Fitting a minibinder to the chain ends of a decarboxylase

A methionine begins the chain of 2-oxo-4-hydroxy-4-carboxy-5-ureidoimidazoline decarboxylase from Chloroflexota, and it marks a site where the two ends of the target sequence meet beside short stretches of helix. An 85-residue minibinder faces this site with its second and third helices. All structures and binding changes here come from calculation, and none has been observed experimentally.

Target sequence: MDVDTLNALPSEQFLKAIGGPLEGETWLAERVARRRPFTDRDALIAAFEDAIHTASADEKIRLLESHPELAVKVDRELSAASQREQASAGLDRLTPAEYDEFKAQNQAYRARFGFPFVICARENTKHSILAAFRERLTHDRQAEIDGGAREVFKILRLRLLDLIS

Starting binder: SRAEVRALIDAGERATRRAQRRLARKRRQGRPLSEEDRNLERALKVLQKHLQRLQRKFQQGDDRGVERIMQSIRILIFYARQVLR

Modelled complex:
């Protein structure tokens, strides 16, 4: 799929075409759609970055809450993109001890900040993710809202690079 | 495959002709185009451009380029068919 096609679609079809990478965050896609036309893929990706960066704290928390926690059983199915991303970090091959550690870290993070831990799994390993848990638990809440939103953008950027030519 | 490429070109050309007839009819009647009609017109311009690109890339043996353009053409045909229902 190419940028010329995305520029030509009405908003409803744009949202459907781009919706997979966004995990259902329609408001984000609506803001980006209003900035069409884009000259190229980089301009489209930059518009997503800007929309995330300028989002309110509440909107950033919504983005964080829309992403599944790492290395946990979920009652609902993960998206195919999420499954591939977690597999790339080895999270589909954890020992029972590693699984318990991830579960504990997810619980500690959510207890401290009130939203899920989000990190771009395609840029990490299970070991670097656990190190990131330790470091990020020392940050203040606002730093984690902004940092988590940046991780959401990293996830989205890689998905958009896969989707858009 | 060659058959898939030919079928998609045929479907795209058919969708284009149907949409052009609808737009031409409104213009002959002196009726203003709706927002939906303007969106369709924009989509058709991109569709026609991509049909030409598909033929060129297929003749050049650019298999990755063919696959990418076919994806865009399928989206545009699907949209045009929805409007023309």
């Amino acid at each position: 799929m190419d940028v010329d096609t995305l520029n030509a679609l009405p908003s409803e079809q744009f949202l459907k075409a781009i919706g997979g990478p966004l995990e259902g965050e329609t408001w984000l896609a609506e803001r980006v759609a209003r900035r069409r036309p884009f000259t190229d893929r980089d301009a489209l990706i930059a518009a997503f970055e800007d929309a995330i960066h300028t989002a309110s704290a509440d909107e950033k928390i919504r983005l964080l809450e829309s992403h599944p926690e790492l290395a946990v059983k979920v009652d609902r199915e993960l998206s195919a993109a999420s499954q591939r991303e977690q597999a790339s970090a080895g999270l589909d091959r954890l020992t029972p001890a590693e699984y318990d550690e991830f579960k504990a870290q997810n619980q500690a993070y959510r207890a401290r900040f009130g939203f899920p831990f989000v990190i771009c799994a395609r840029e990490n390993t299970k070991h670097s993710i656990l190190a990131a848990f330790r470091e990020r638990l020392t940050h203040d809440r606002q730093a984690e809202i902004d940092g988590g939103a940046r991780e959401v953008f990293k996830i989205l950027r890689l998905r958009l690079l896969d989707l858009i030519s | 495959s060659r058959a898939e490429v030919r079928a998609l070109i045929d479907a795209g050309e058919r969708a284009t002709r149907r949409a052009q007839r609808r737009l031409a009819r409104k213009r002959r009647q002196g009726r203003p185009l709706s927002e939906e009609d303007r969106n369709l017109e924009r989509a058709l311009k991109v569709l026609q451009k991509h049909l030409q690109r598909l033929q060129r890339k297929f003749q050049q043996g650019d298999d990755r380029g063919v696959e990418r353009i076919m994806q865009s053409i399928r989206i545009l045909i699907f949209y045009a068919r929805q409007v023309l229902r």

Each trial alters the incumbent, the best design so far, and is compared with it. Substitutions are always in the binder.

1. What follows from lysine in place of Arg42, which grazes target Ala8, together with methionine in place of Tyr79, which rests on target Leu9, Pro10 and Gln13? Prediction: The pair ranks worse, and the starting design stays. No reliable pose emerges. Losing the broad aromatic ring is a plausible cause, but the two substitutions cannot be judged separately.

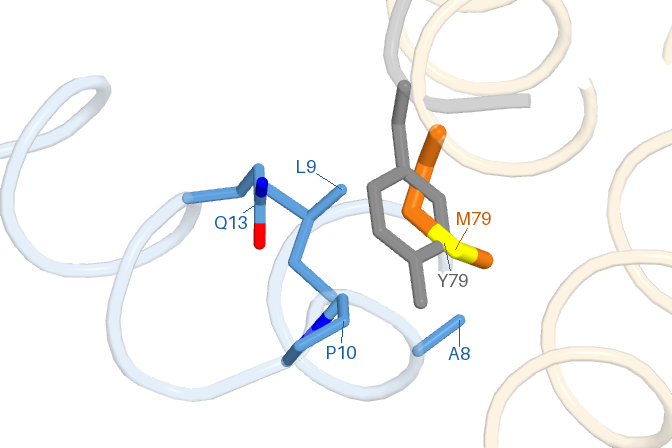
Methionine in place of Tyr79 near target Ala8, Leu9, Pro10 and Gln13, with the old side chain gray, the new one orange and target residues blue. Dashes in these pictures mark polar contacts in a single prediction; the discussion ignores those that don't recur across predictions.

2. Ala43, on helix 2, only brushes target Ala8. How does tryptophan fare there? Prediction: The substitution is expected to hurt badly and is dropped. The binder can no longer be placed with confidence, perhaps because so large a ring has no room against the target helix.

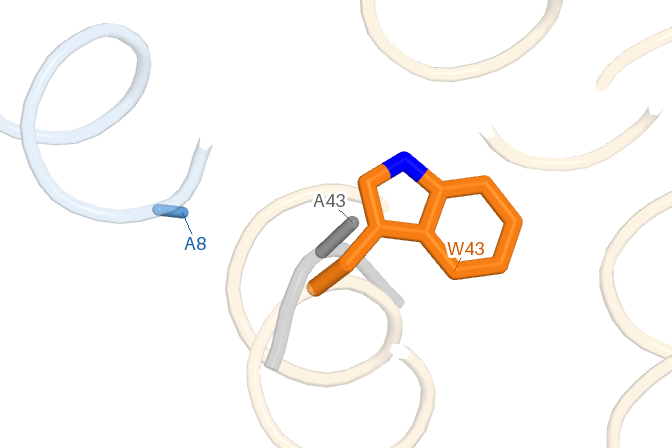
Tryptophan in place of Ala43, beside target Ala8.

3. Phe78, on helix 3, has no lasting contact with the target. What does glutamate do in its place? Prediction: The modelled interaction gets stronger, and this design becomes the incumbent. Glu78 forms a salt bridge with target Lys16, while binder Gln82 gains a hydrogen bond to target Gln13. An idle hydrophobic group seems to have given way to a charge that complements the edge of the site.

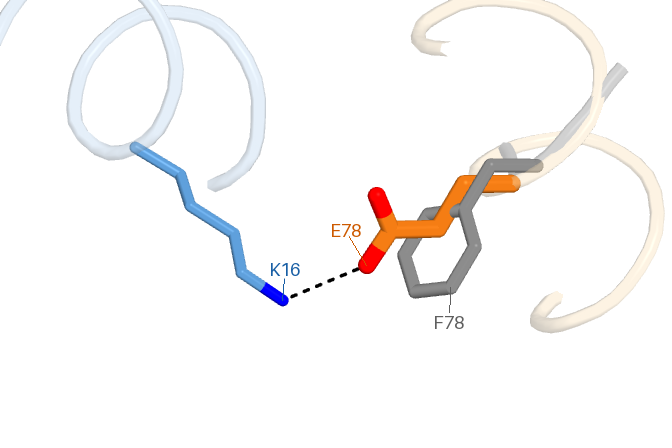
Glutamate in place of Phe78, with target Lys16.

4. Gln71, on helix 3, lies against target Met1 and hydrogen-bonds to its backbone. What if it becomes glutamate? Prediction: The ranking is essentially unchanged, so the incumbent stays. The similarly shaped Glu71 keeps both interactions. The bridge from binder Glu78 to target Lys16 disappears, suggesting that it is not a firm feature.

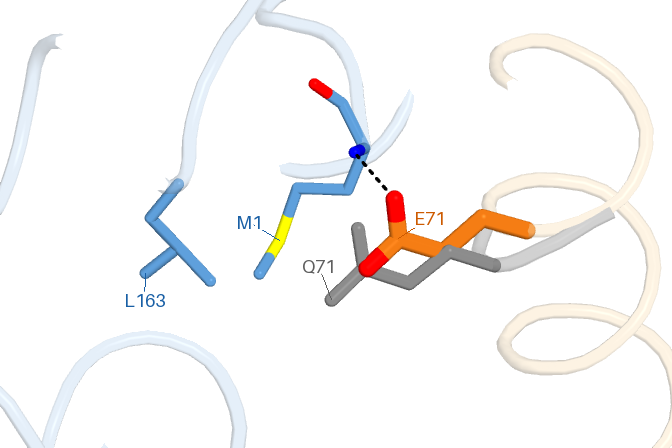
Glutamate in place of Gln71, near target Met1 and Leu163.

5. Leu76, on helix 3, sits against target Thr5. What is the effect of phenylalanine here? Prediction: The calculation strongly disfavors it, and leucine stays. The variant has no trustworthy pose. A rigid, wider ring may not fit the space that leucine fills.

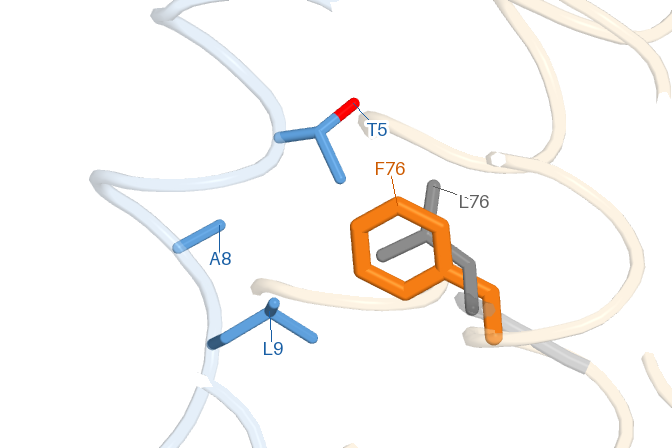
Phenylalanine in place of Leu76, near target Thr5, Ala8 and Leu9.

6. How does methionine in place of Leu76 do at that same contact with target Thr5? Prediction: It ranks far worse and is discarded, again with the pose uncertain. Both replacements are hydrophobic, so the position probably depends on leucine's compact, branched shape as well as its greasiness.

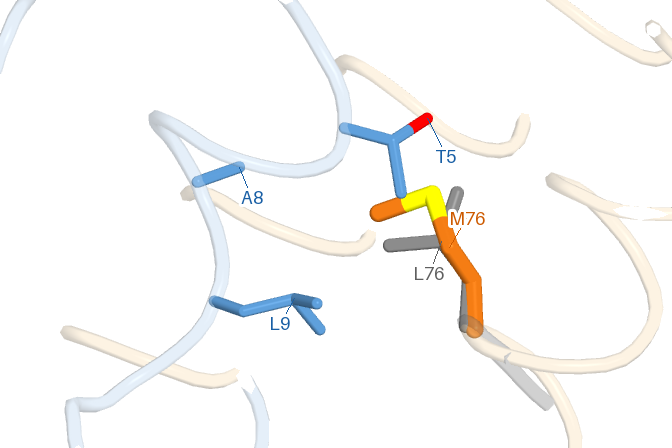
Methionine in place of Leu76, near target Thr5, Ala8 and Leu9.

7. What comes of tryptophan in place of Arg42, at the fringe of target Ala8, with threonine in place of Tyr79, which covers target Leu9, Pro10 and Gln13? Prediction: The combination is predicted to be very damaging and is set aside. No dependable complex results. Threonine may be too short to cover the patch, or tryptophan may crowd the contact; neither is tested alone.

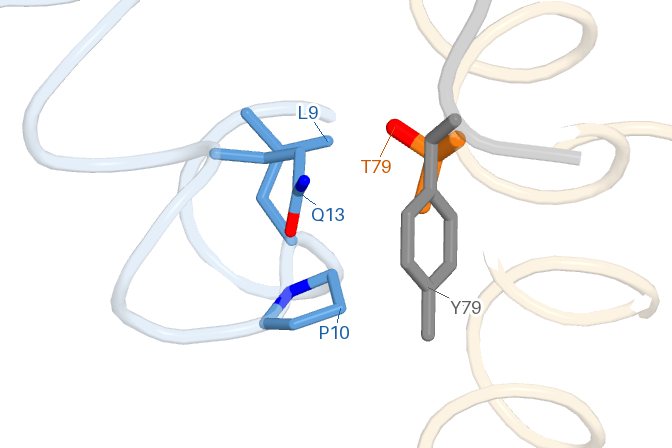
Threonine in place of Tyr79, with target Leu9, Pro10 and Gln13.

8. His50, on helix 2, hydrogen-bonds to target Asp2 and Thr5. What happens with glutamine there? Prediction: The modelled interaction gets weaker, so histidine is retained. Gln50 holds the bond to Asp2 but not the one to Thr5, and binder Tyr79 slips off target Leu9. A new salt bridge from binder Arg53 to Asp2 apparently cannot compensate. The histidine ring may be better shaped to reach both partners.

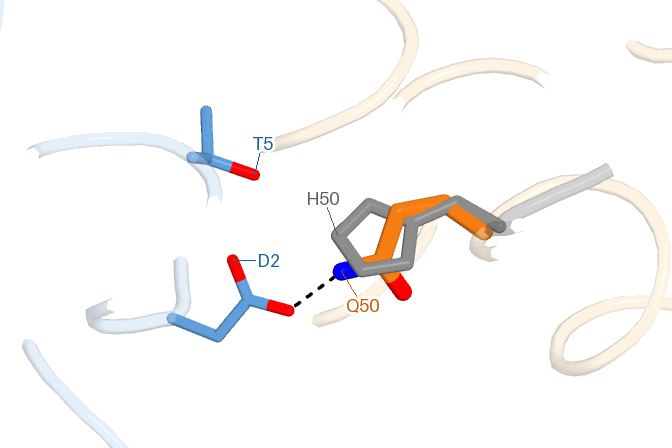
Glutamine in place of His50, with target Asp2 and Thr5.

9. Arg68, on helix 3, makes only glancing contact with target Met1 and Ser165. How does histidine compare? Prediction: It is favored by the calculation and joins Glu78 in the incumbent. His68 hydrogen-bonds to the backbones of target Met1 and Leu163 and nestles against Leu163, Ile164 and Ser165. A compact ring with polar nitrogens likely links the two chain ends better than a long, mobile arginine.

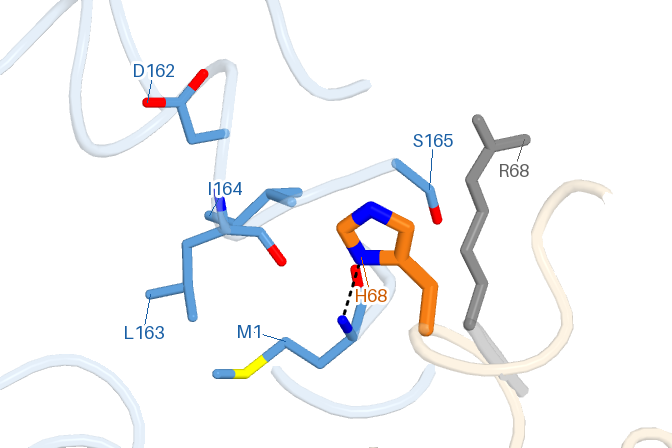
Histidine in place of Arg68, among target Met1, Asp162, Leu163, Ile164 and Ser165.

10. Ser72, on helix 3, hydrogen-bonds to target Asp2, including its backbone, and to Thr5, against which it also packs. What does arginine do here? Prediction: It ranks far worse, and serine stays. No convincing pose is found. Although a positive charge could complement Asp2, arginine is probably too long for such close quarters.

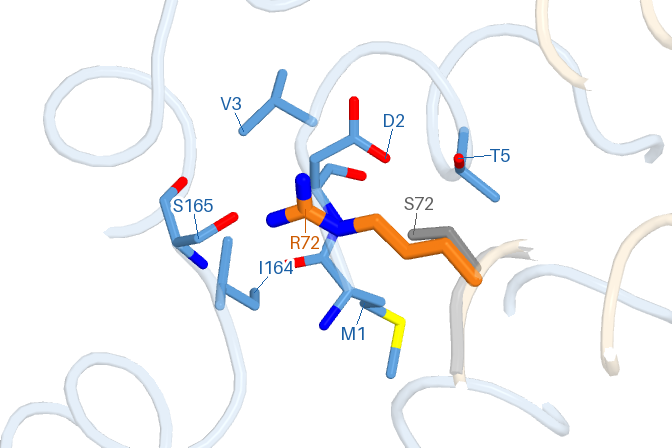
Arginine in place of Ser72, laid onto the earlier design's pose near target Met1, Asp2, Val3 and Thr5.

11. Lys49, on helix 2, forms a salt bridge with target Asp4. What results from arginine in its place? Prediction: The substitution is disfavored and is not kept. Arg49 preserves the bridge, and binder Arg53 gains one to target Asp2, but binder Ser72 loses a hydrogen bond to Asp2. The cost may lie in that rearrangement rather than in the charge pair itself.

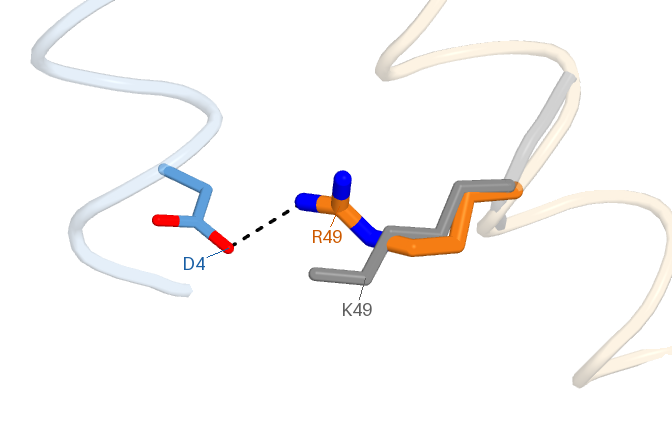
Arginine in place of Lys49, with target Asp4.

12. What about threonine in place of Ala43, which skims target Ala8, together with methionine in place of Gln71, which touches target Met1 and bonds to its backbone? Prediction: The pair is predicted to be advantageous, and both enter the incumbent. Thr43 packs against Ala8, and binder Arg42 now does too, adding a hydrogen bond to its backbone. Met71 gives up glutamine's hydrogen bond but lies against both Met1 and Leu163 of the target, while binder Tyr79 loses touch with target Leu9. Fuller packing is the likely benefit, though neither substitution can be credited alone.

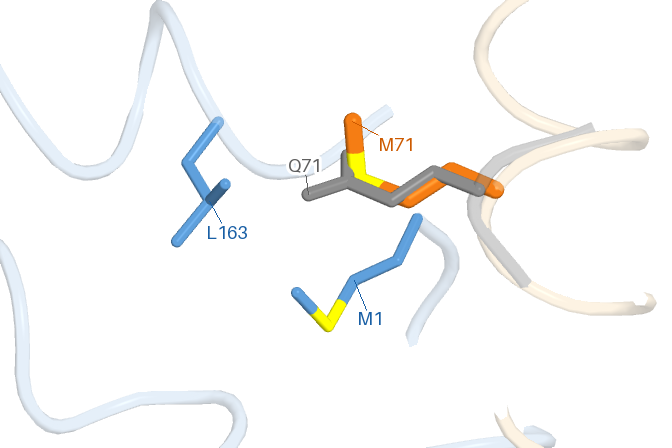
Methionine in place of Gln71, with target Met1 and Leu163.

13. Asp37, on helix 2, makes no steady contact with the target. What does asparagine in its place change? Prediction: The design ranks about level, and the incumbent stands. Asn37 does not engage the target either, which probably explains why removing the charge matters little.

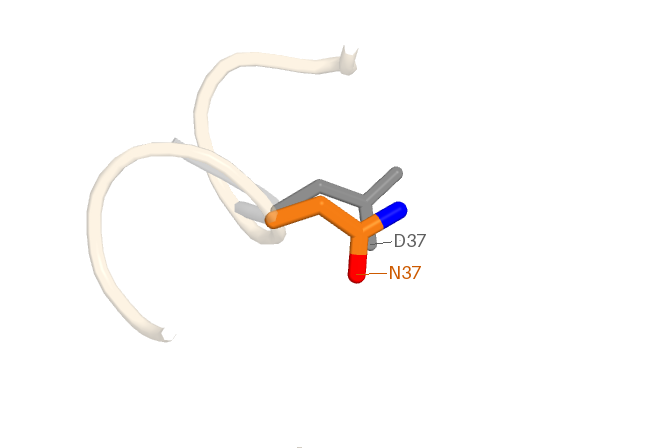
Asparagine in place of Asp37, with no target residue close enough to draw.

14. What is the effect of tryptophan in place of Ser72, the hydrogen-bonding partner of target Asp2 and Thr5? Prediction: It is expected to hurt severely and is rejected. The binder's placement becomes uncertain. The bulky ring presumably forces the surfaces apart while removing the hydroxyl that joins them.

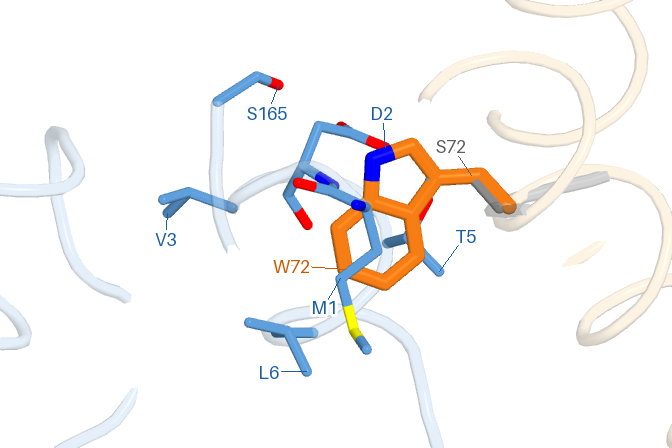
Tryptophan in place of Ser72, laid onto the earlier design's pose near target Met1, Asp2, Val3, Thr5 and Leu6.

15. How does glutamate in place of Ser72 fare beside those same partners, target Asp2 and Thr5? Prediction: The calculation heavily disfavors it and yields no secure pose, so serine remains. Repulsion from Asp2 may contribute, but positive, aromatic and negative replacements all fare poorly, pointing to excess size and the lost hydroxyl as shared causes.

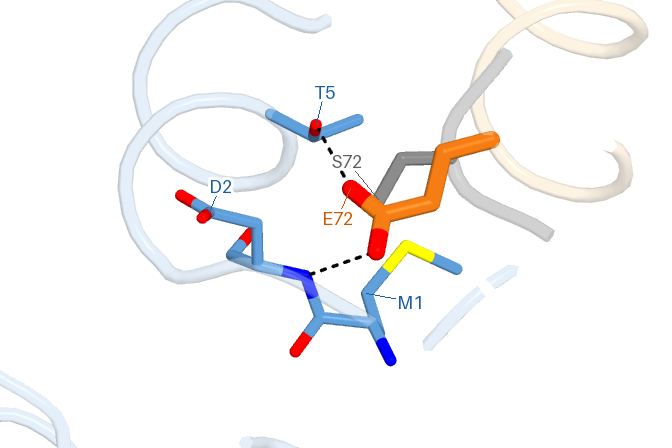
Glutamate in place of Ser72, near target Met1, Asp2 and Thr5.

16. Binder Leu8, on helix 1, has no persistent target contact. What happens with valine there? Prediction: The substitution is tolerated without gain and is not adopted. Val8 also lies away from the target, so the shorter side chain presumably leaves the interface undisturbed.

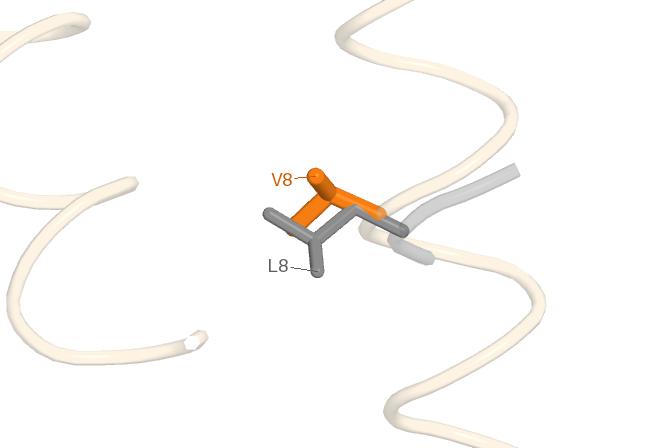
Valine in place of Leu8, with no target residue close enough to draw.

17. With Thr43 and Met71 now present, how does arginine do in place of Lys49, the salt-bridge partner of target Asp4? Prediction: It ranks about the same, and lysine stays. The bridge persists, this time without the rearrangement around target Asp2 seen in trial 11. Arginine's effect seems to depend on the surrounding design, though it helps in neither setting.

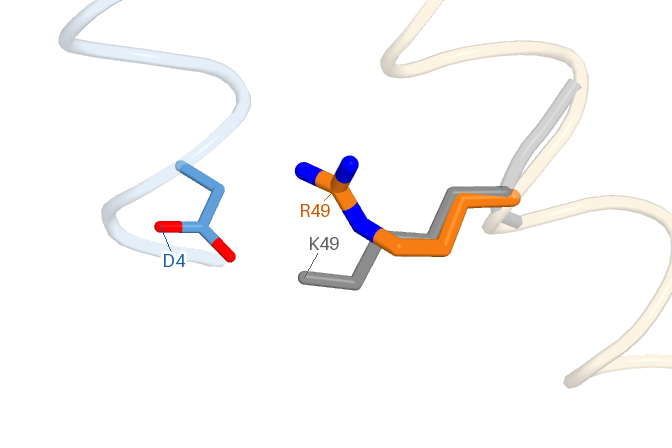
Arginine in place of Lys49, beside target Asp4.

18. Gln60, on helix 2, has no regular contact with the target. What does asparagine do in its place? Prediction: The modelled interaction hardly changes, and the incumbent is kept. Asn60 likewise finds no partner on the target, so shortening this amide probably has little to affect.

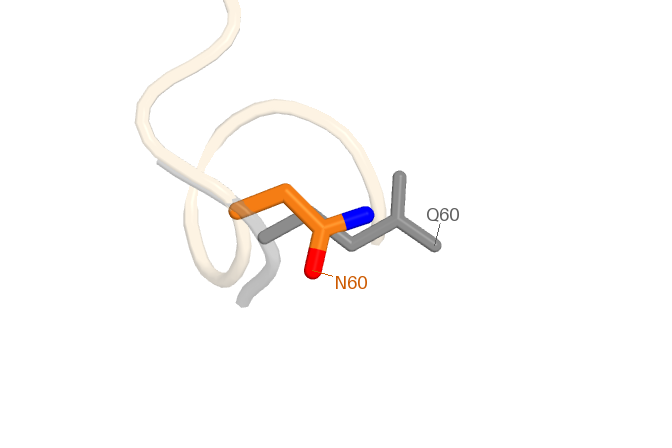
Asparagine in place of Gln60, with no target residue close enough to draw.

The best design overall comes from trial 12 and carries Thr43, His68, Met71 and Glu78. It ranks far better than the start, and its interface is predicted with confidence.

Final binder: SRAEVRALIDAGERATRRAQRRLARKRRQGRPLSEEDRNLERTLKVLQKHLQRLQRKFQQGDDRGVEHIMMSIRILIEYARQVLR

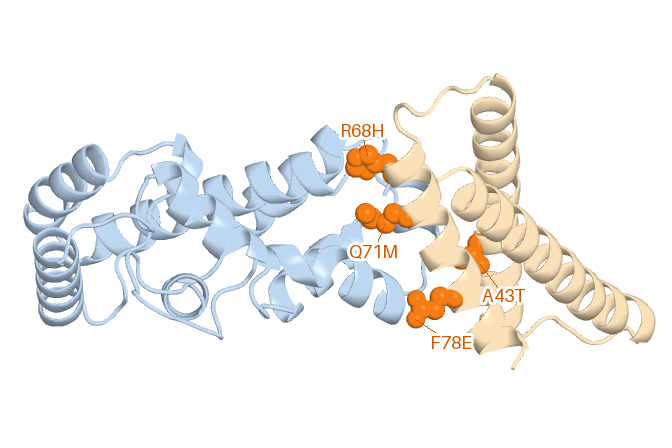
The whole final complex, with the target pale blue, the binder pale orange and side chains that differ from the start as orange spheres.

The predictions favor a close polar fit around target Asp2 and Thr5, supplied by a small hydroxyl at binder position 72, histidine at 50 and branched leucine at 76. Target Asp4 is met by a positive charge at 49, preferably lysine, with binder Val46 packed alongside. At the target's chain ends, the favored arrangement has binder His68 bonding to backbone, Met71 covering target Met1 and Leu163, and Ile75 covering target Met1 and Leu9.

Farther along, binder Arg42 and Thr43 meet target Ala8, Asn39 meets target Pro10, and Tyr79 lies over target Pro10 and Gln13, although the evidence for keeping Arg42 and Tyr79 comes only from paired substitutions. Glutamate is favored over phenylalanine at 78, even though its bridge to target Lys16 is not a steady part of the final interface. Conservative changes at binder positions 8, 37 and 60 make little difference. The calculations argue most strongly against larger side chains at 72, phenylalanine or methionine at 76, and tryptophan at 43.